# Substitutions in a helical minibinder against a phage protein

A tryptophan, the only one in the binding site, sat in a loop of the target phage protein, beside a largely helical surface mixing hydrophobic and polar side chains. The binder set against it had 68 residues in two helices. All structures and outcomes here were computed, so each change in binding is a prediction rather than a measurement.

Target sequence: MAREIKSFNMFGVHYTSRQFSAVDGLSMMSEIQSVPPEELLKGTDVLAHPEDHPEGIWLPLTAANINLYVVDRAKVIAPVQVLALLSEVVTDWNFGFLKDWTGVKIPSRFVEDIKSVKTAHSPSVVASLVANGSASMRELEEYYSTQDAFKMIDIMTAKSVNEALASEASHNRIKKG

Starting binder sequence: HSKFTEELKKFLKFFDKRFEPMDKVFEKIFKKLEDKGNNEELQEFKKFYKKHQEFQKAFRKLLKKLDE

The predicted pose of the binder on its target:
């Protein structure tokens, strides 16, 4: 349960990419249309061979390094197309888990109470996870992935549903015996 | 709907709108790789394209479920 790293080669160039932290991935989800390439690729490094490091050196994908090193080594594929494909690879790496994610079902009779409390009293899902005791802010910023955060959201939601079911059962027993 | 669910829907809708432009990127890359004549590179890229299509279908399915 930690942010994983994967290595891959694309058009003759080698990359590593670490999963976004939970905070970073959730933030990107809310503002995805405003995310520039260097922000999307901030967990991704490129193996570069500048003059002073002919053996190779791992460099972060700043805007400058994207322009220099996100290329097709064979010069067949245009750099803008390489960047688009790299962005797709990194997006799939960080958000591909959503293909299998279903979320915890909330019985319709509890939906307004559960969702209203979360919306009205918690400014963000990150704050809700911290307030619930699922993780510390530091853990969500540094240790846990976005996928881990989605698991914690499911656990938190299930807890709320179970509490509502228990309260309903207790209330019905008192009224009816 | 919760704030989290609305943010997730917005995210999925953004990607749904971007799939057609990405298909055009894939088509250009396919053409260039075919012209280059390297069949192994082309076959590897076809596998990546298949993953892209699966990702697209999964995101559309999840978005439909969240809109219910």
């Amino acid at each position: 349960m930690a942010r994983e790293i994967k290595s891959f080669n694309m058009f003759g160039v080698h990359y590593t990419s670490r999963q976004f932290s939970a905070v970073d991935g959730l933030s990107m989800m809310s503002e995805i249309q405003s995310v520039p390439p260097e922000e999307l690729l901030k967990g991704t490094d490129v193996l570069a061979h500048p003059e002073d490091h002919p053996e190779g050196i791992w460099l972060p994908l700043t805007a400058a390094n994207i322009n220099l090193y996100v290329v097709d080594r064979a010069k067949v594929i245009a750099p803008v197309q390489v960047l688009a494909l790299l962005s797709e690879v990194v997006t799939d790496w960080n958000f591909g888990f959503l293909k299998d994610w279903t979320g915890v079902k909330i019985p319709s009779r509890f939906v307004e109470d559960i969702k209203s409390v979360k919306t009205a009293h918690s400014p963000s899902v990150v704050a809700s996870l911290v307030a619930n005791g699922s993780a510390s802010m530091r853990e969500l910023e540094e240790y846990y992935s976005t996928q881990d955060a989605f698991k914690m959201i499911d656990i938190m939601t299930a807890k709320s549903v179970n509490e509502a079911l228990a309260s309903e059962a207790s209330h019905n027993r008192i009224k009816k015996g | 709907h919760s704030k989290f669910t609305e943010e997730l829907k917005k995210f999925l809708k953004f990607f749904d709108k971007r799939f057609e432009p990405m298909d055009k990127v894939f088509e250009k890359i396919f053409k260039k790789l075919e012209d280059k004549g390297n069949n192994e590179e082309l076959q590897e890229f076809k596998k990546f394209y298949k993953k892209h299509q699966e990702f697209q279908k999964a995101f559309r399915k999840l978005l439909k479920k969240l809109d219910e």

Each round made substitutions in the incumbent, the best binder so far, and was compared with it. Substitutions came in groups, so none could be judged alone.

## Round 1: Tyr14 and Tyr59

Tyrosine in place of both Phe14 and Phe59 was expected to enhance affinity. In the first helix, Tyr14 still lay against target Ile32 and Gln33. In the second, Tyr59 kept its contact with target Leu98 and hydrogen-bonded to the backbone of target Phe95. Target Glu88 exchanged a hydrogen bond with binder His52 for a salt bridge with binder Arg18. Keeping the rings while adding hydroxyls may have suited these partly polar surroundings. This became the incumbent.

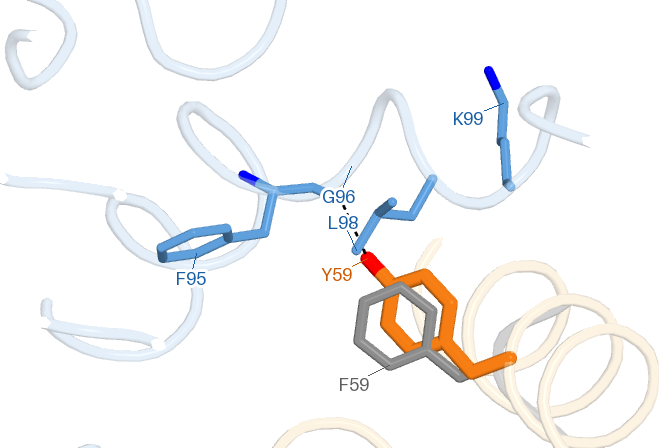
Tyrosine in place of Phe59 near target Phe95 and Leu98, with the old side chain gray, the new one orange and target residues blue. The close-ups each come from a single predicted structure, whose polar contacts are dashed; the discussion ignores those that don't recur across predictions.

## Round 2: Phe8, Arg32 and Trp45

Phenylalanine in place of Leu8, arginine in place of Lys32 and tryptophan in place of Phe45 were strongly disfavored by the calculation. No reliable pose emerged. Leu8 had nestled against target Leu98, Trp101 and Phe150, Lys32 against target Val76, Ile77 and Gln81, and Phe45 against target Leu85. Every replacement was larger, so crowding was possible.

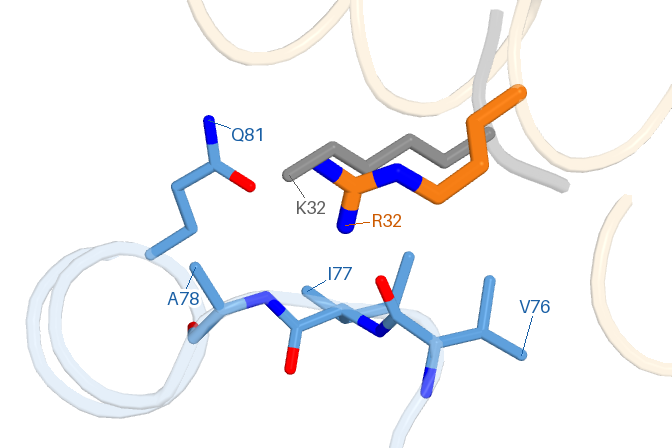
Arginine in place of Lys32, overlaid on the earlier pose, near target Val76, Ile77 and Gln81.

## Round 3: Gln28 and Tyr29

With glutamine in place of Lys28 and tyrosine in place of Ile29, affinity was expected to fall sharply. The binder could not be placed with confidence. Lys28 had touched target Gln81, while Ile29 had sat among target Phe11, Ile77, Gln81 and Leu85, a mostly hydrophobic patch that may prefer a compact aliphatic group.

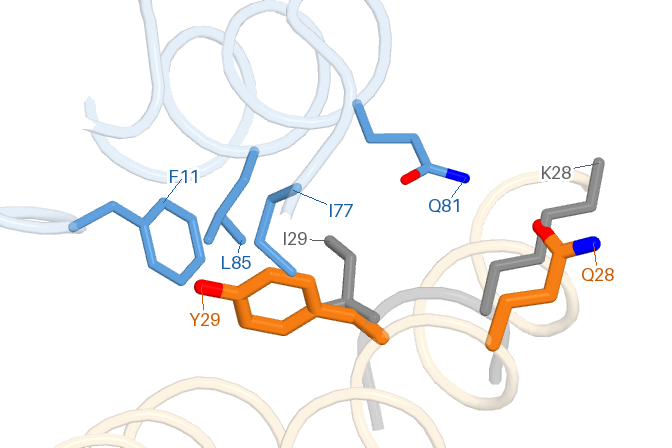
Glutamine in place of Lys28 and tyrosine in place of Ile29, overlaid on the earlier pose, near target Phe11, Ile77, Gln81 and Leu85.

## Round 4: Leu22 and Leu48

The calculation heavily disfavored leucine in place of both Met22 and Phe48. Leu22 kept target Glu88 but lost Ala84, and Leu48 kept target Leu85 but lost Glu88 and Val89. The binder's Arg18 salt bridge also disappeared. Leucine probably lacked the reach of methionine and the breadth of a ring.

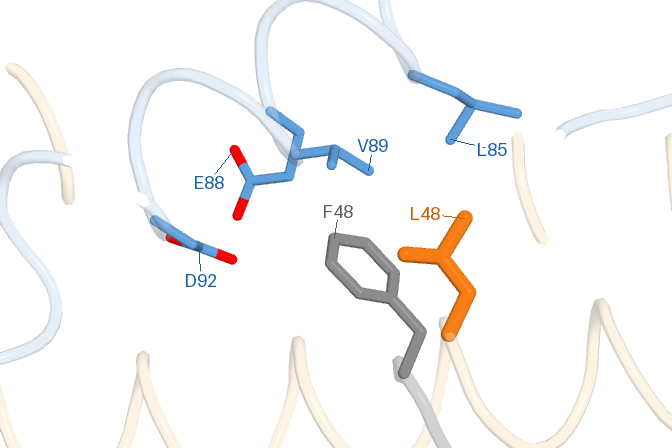
Leucine in place of Phe48 near target Leu85, Glu88 and Val89.

## Round 5: Tyr11 and Trp18

Tyrosine in place of Phe11, with tryptophan in place of Arg18, was expected to reduce affinity greatly. The modelled pose was uncertain. Binder Phe11 had rested on target Met29, Ile32, Phe95 and Leu98, nonpolar surroundings likely to penalize a hydroxyl. Tryptophan also could not reproduce the salt bridge to target Glu88.

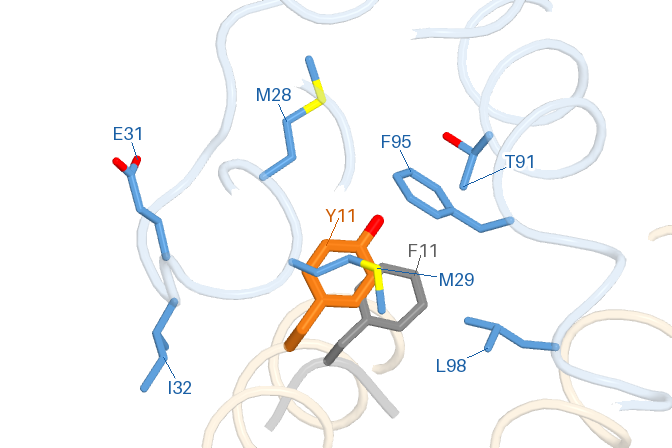
Tyrosine in place of binder Phe11 near target Met29, Ile32, Phe95 and Leu98.

## Round 6: Lys14 and Asn59

A large drop in affinity was expected from lysine in place of Tyr14 and asparagine in place of Tyr59. No dependable complex was found. The rings had covered target Ile32 and Leu98 respectively, and polar replacements presumably offered those side chains too little hydrophobic surface.

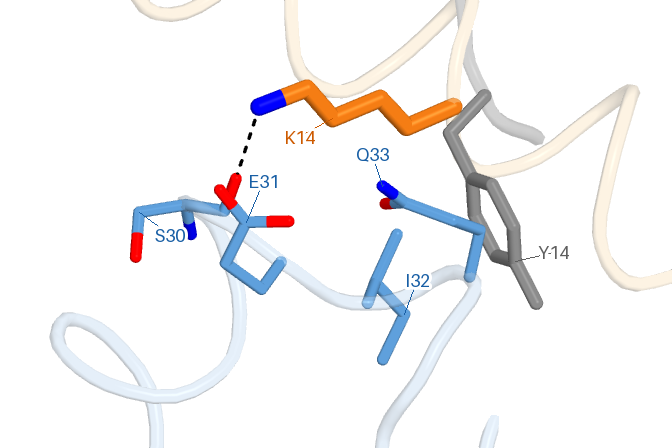
Lysine in place of Tyr14 near target Ile32 and Gln33.

## Round 7: Met8 and Ser41

Methionine in place of Leu8 and serine in place of Glu41 were strongly disfavored by the calculation. The binding geometry was left unresolved. Glu41 had only grazed target Phe11 and Gly12, so suspicion fell more on disturbing Leu8's fit against target Leu98, Trp101 and Phe150.

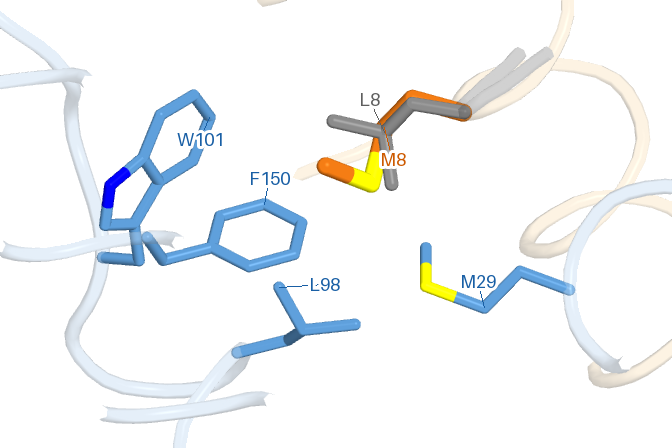
Methionine in place of Leu8 near target Leu98, Trp101 and Phe150.

## Round 8: Met8 and Val58

Pairing methionine in place of Leu8 with valine in place of Ala58 was expected to reduce affinity sharply. Again there was no trustworthy pose. Ala58 had touched target Lys99, and valine suits helices less well. Still, the recurrence of Met8 suggested that leucine's branched shape mattered beyond its hydrophobicity.

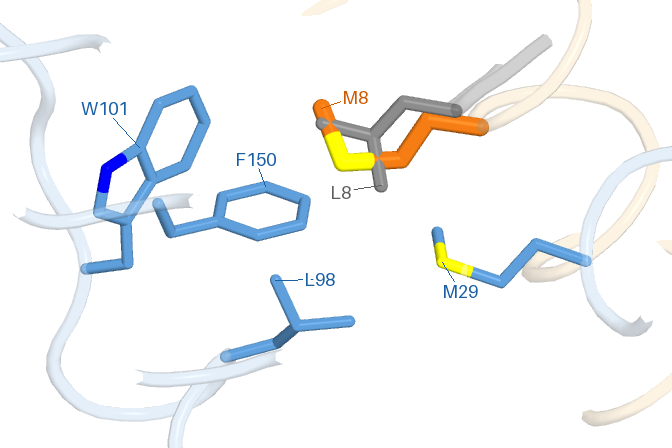
Methionine in place of Leu8 beside target Met29, Leu98, Trp101 and Phe150.

## Round 9: Lys11, Gln41 and Tyr65

The calculation strongly disfavored lysine in place of Phe11, glutamine in place of Glu41 and tyrosine in place of Lys65. The complex could not be modelled reliably. Glu41 had made little contact, and Lys65 had hydrogen-bonded to the backbone of target Thr102. Putting a charge into the hydrophobic patch around target Phe95 was the likeliest cost.

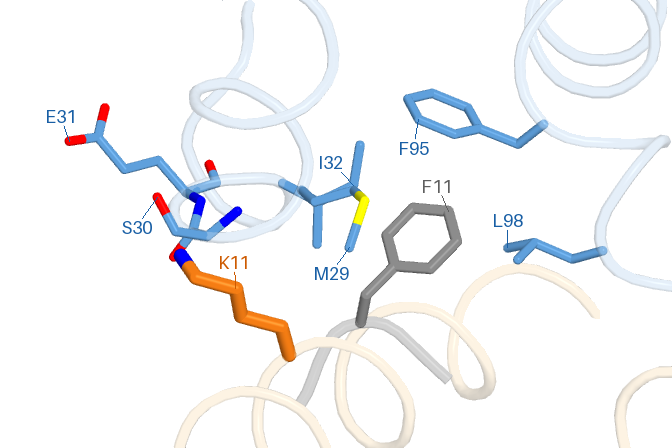
Lysine in place of binder Phe11, overlaid on the earlier pose, near target Met29, Ile32, Phe95 and Leu98.

## Round 10: Glu32, Arg41 and Leu58

Glutamate in place of Lys32, arginine in place of Glu41 and leucine in place of Ala58 were expected to reduce affinity substantially. Arg41 gained a salt bridge with target Asp72, and Leu58 still touched target Lys99. Glu32, however, lost target Ile77 and the hydrogen bond to Gln81, and only brushed Val76. Lysine's longer hydrocarbon stem probably covered this patch better.

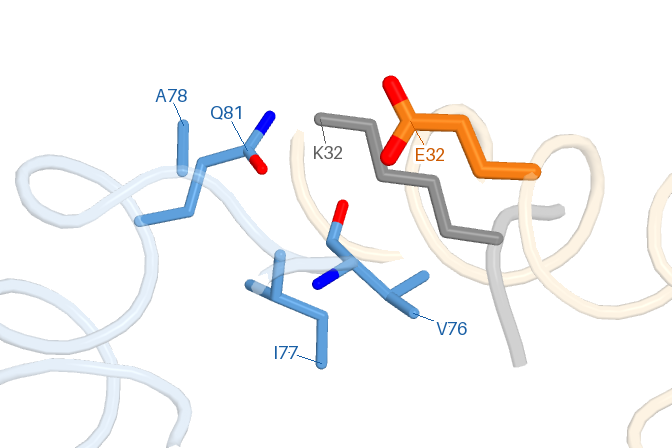
Glutamate in place of Lys32 near target Val76, Ile77 and Gln81.

## Round 11: Tyr26, Asp44 and Arg65

Tyrosine in place of Phe26, aspartate in place of Glu44 and arginine in place of Lys65 were favored by the calculation. Arg65 kept the backbone hydrogen bond to target Thr102 and also lay against that residue, while binder Tyr59 gained a bond to the backbone of target Gly96. Tyr26 loosened on target Leu85, and position 44 had no steady contact before or after. Arginine's broad, flat end may have suited the target loop. All three substitutions entered the incumbent.

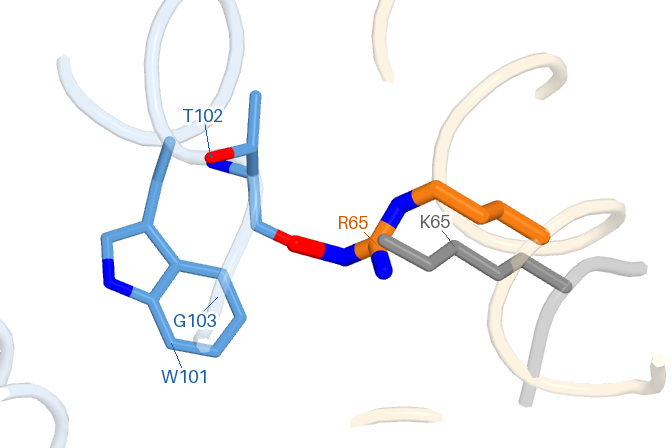
Arginine in place of Lys65 near target Trp101, Thr102 and Gly103.

## Round 12: Leu22, Ile25 and Leu45

Affinity was expected to fall steeply with leucine in place of both Met22 and Phe45 and isoleucine in place of Val25. Leu22 again lost target Ala84, Ile25 left target Gln81, and Leu45 only skimmed target Leu85. As in round 4, leucines seemed to cover this target helix poorly.

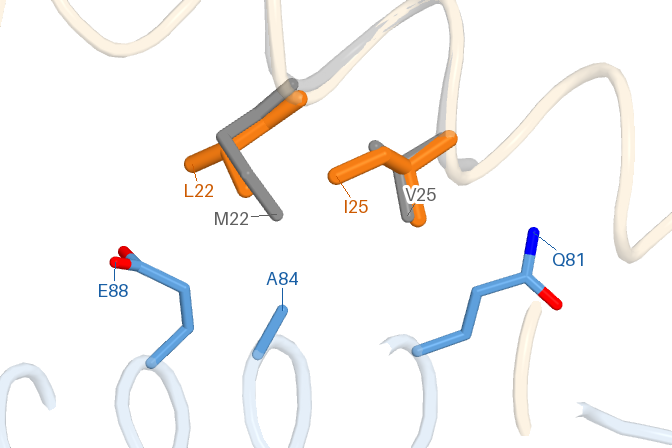
Leucine in place of Met22 and isoleucine in place of Val25 near target Gln81, Ala84 and Glu88.

## Round 13: Gln15, Ala38 and Ser41

Glutamine in place of Phe15, alanine in place of Asn38 and serine in place of Glu41 were disfavored by the calculation. Phe15 had rested on target Thr91, which Gln15 scarcely reached. Position 38, in the binder's loop, and position 41 had made little or no contact, so losing the ring was the more plausible cause.

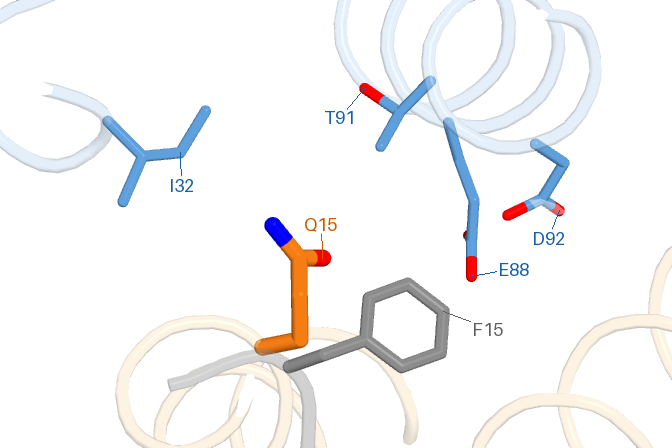
Glutamine in place of Phe15 near target Ile32 and Thr91.

## Round 14: Asn15, Trp32 and Ser55

Asparagine in place of Phe15, tryptophan in place of Lys32 and serine in place of Phe55 were expected to reduce affinity greatly. Asn15 hardly met target Thr91. Trp32 reached target Ala74 and kept Val76, but gave up Ile77 and Gln81. Ser55 lost target Gly96 and hydrogen-bonded to Asp92, apparently poor compensation for the missing rings.

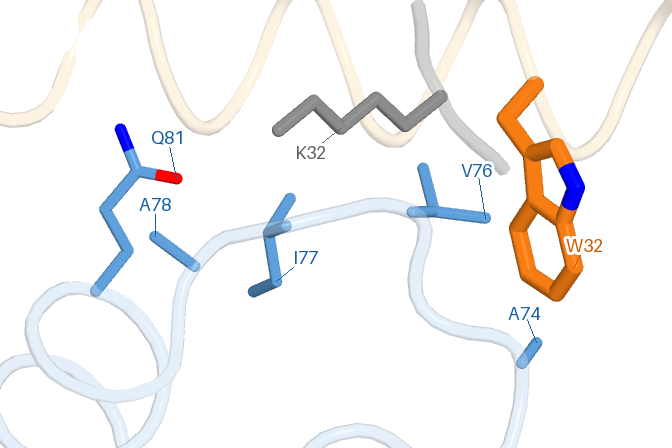
Tryptophan in place of Lys32 near target Ala74, Val76, Ile77 and Gln81.

## Round 15: Asn10 and Ala38

The calculation disfavored asparagine in place of Lys10 with alanine in place of Asn38. Neither position held a steady target contact before or after. Elsewhere the binder lost its Arg18 salt bridge and gained a hydrogen bond from Tyr26, both involving target Glu88. The contacts did not clearly explain the result.

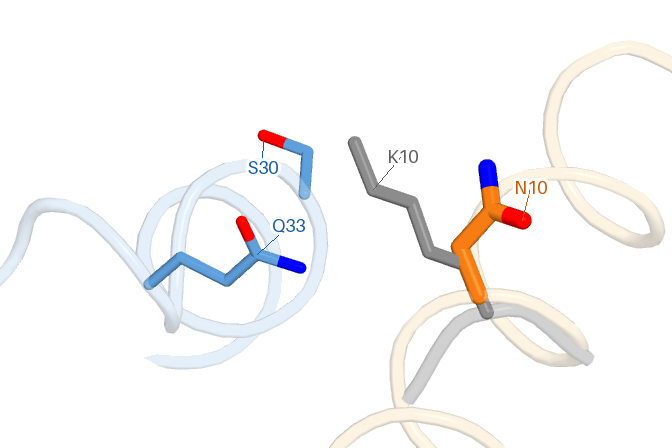
Asparagine in place of Lys10 near target Ser30 and Gln33.

## Round 16: Ile25 and Val55

Isoleucine in place of Val25 and valine in place of Phe55 were expected to reduce affinity. Ile25 retained target Gln81. Phe55 had spanned target Asp92, Gly96 and Lys99, whereas Val55 just grazed Asp92. Together with the serine variant, this suggested that the position needed a broad side chain.

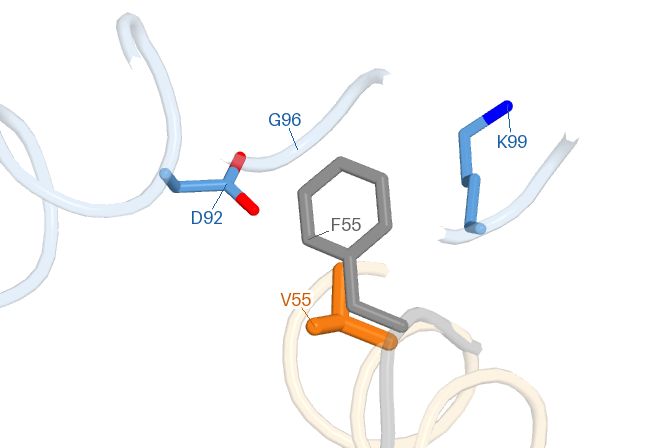
Valine in place of Phe55 near target Asp92, Gly96 and Lys99.

## Round 17: Ile25, Gly58 and Phe59

Isoleucine in place of Val25, glycine in place of Ala58 and phenylalanine in place of Tyr59 were expected to enhance affinity. Ile25 stayed on target Gln81, and Gly58 had little contact with target Lys99. Phe59 gave up the backbone hydrogen bonds but lay against target Phe95 as well as Leu98, so the ring probably mattered more than the hydroxyl. Binder Tyr26 settled on target Leu85 and bonded to Glu88, while the binder's Arg18 salt bridge vanished. This became the incumbent.

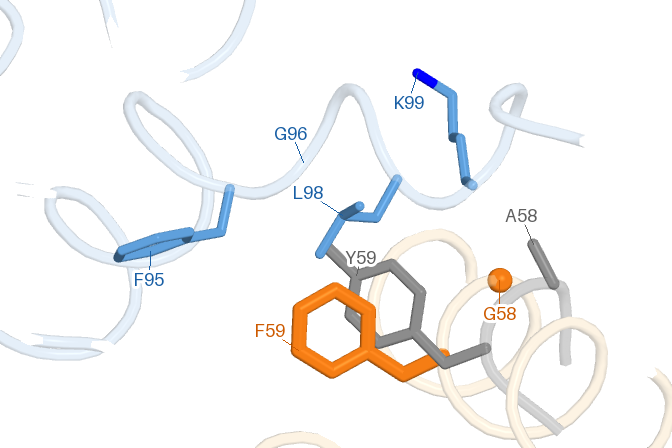
Phenylalanine in place of Tyr59 and glycine in place of Ala58 near target Phe95, Leu98 and Lys99.

## Round 18: Ile18, Asn29 and Ser41

Isoleucine in place of Arg18, asparagine in place of Ile29 and serine in place of Glu41 were heavily disfavored by the calculation. Positions 18 and 41 had no steady contacts to lose. Asn29 kept target Ile77 and hydrogen-bonded to Gln81, but lost Phe11 and Leu85, again suggesting that this patch preferred an aliphatic group.

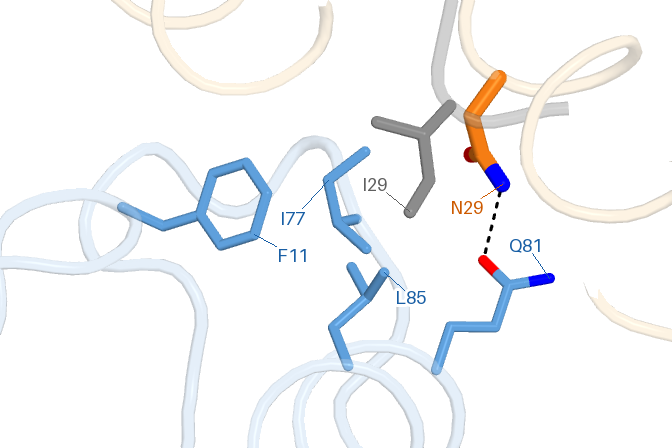
Asparagine in place of Ile29 near target Phe11, Ile77, Gln81 and Leu85.

## The resulting design

The round 17 binder was the best overall, with a confidently modelled interface and predicted affinity far above the start. It carried Tyr14, Ile25, Tyr26, Asp44, Gly58 and Arg65, with position 59 back at phenylalanine.

Final binder sequence: HSKFTEELKKFLKYFDKRFEPMDKIYEKIFKKLEDKGNNEELQDFKKFYKKHQEFQKGFRKLLKRLDE

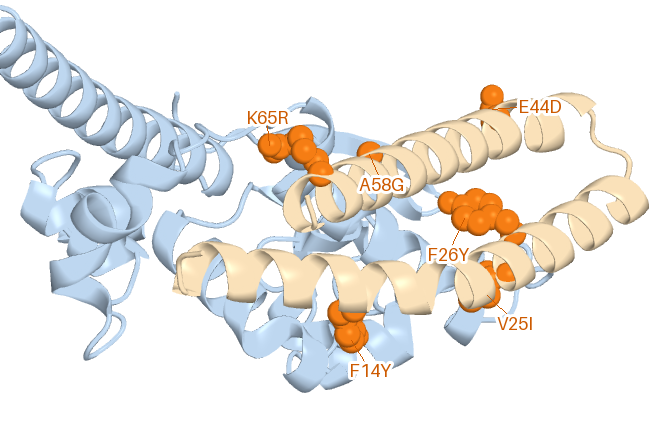
The final complex, with the target pale blue, the binder pale orange and side chains differing from the start as orange spheres.

## What the target wanted

The predictions favored close hydrophobic coverage. Binder Phe4, Leu8, Phe11, Phe59 and Leu62 covered the region around target Met29, Phe95, Leu98, Trp101 and Phe150. Binder Met22, Ile29, Phe45 and Phe48 served the patch around target Phe11, Leu85 and Val89. Aromatic rings were favored at binder positions 14, 15 and 55, and lysine at 32 beside target Val76 and Ile77.

The best model added hydrogen bonds from binder Tyr26 and His52 to target Glu88, and from binder Arg65 to the target backbone at Trp101 and Thr102. The calculations argued against reshaping binder Leu8, adding polarity at binder positions 11 or 29, swapping contact rings for small side chains, and trading hydrophobic coverage for a new hydrogen bond or salt bridge.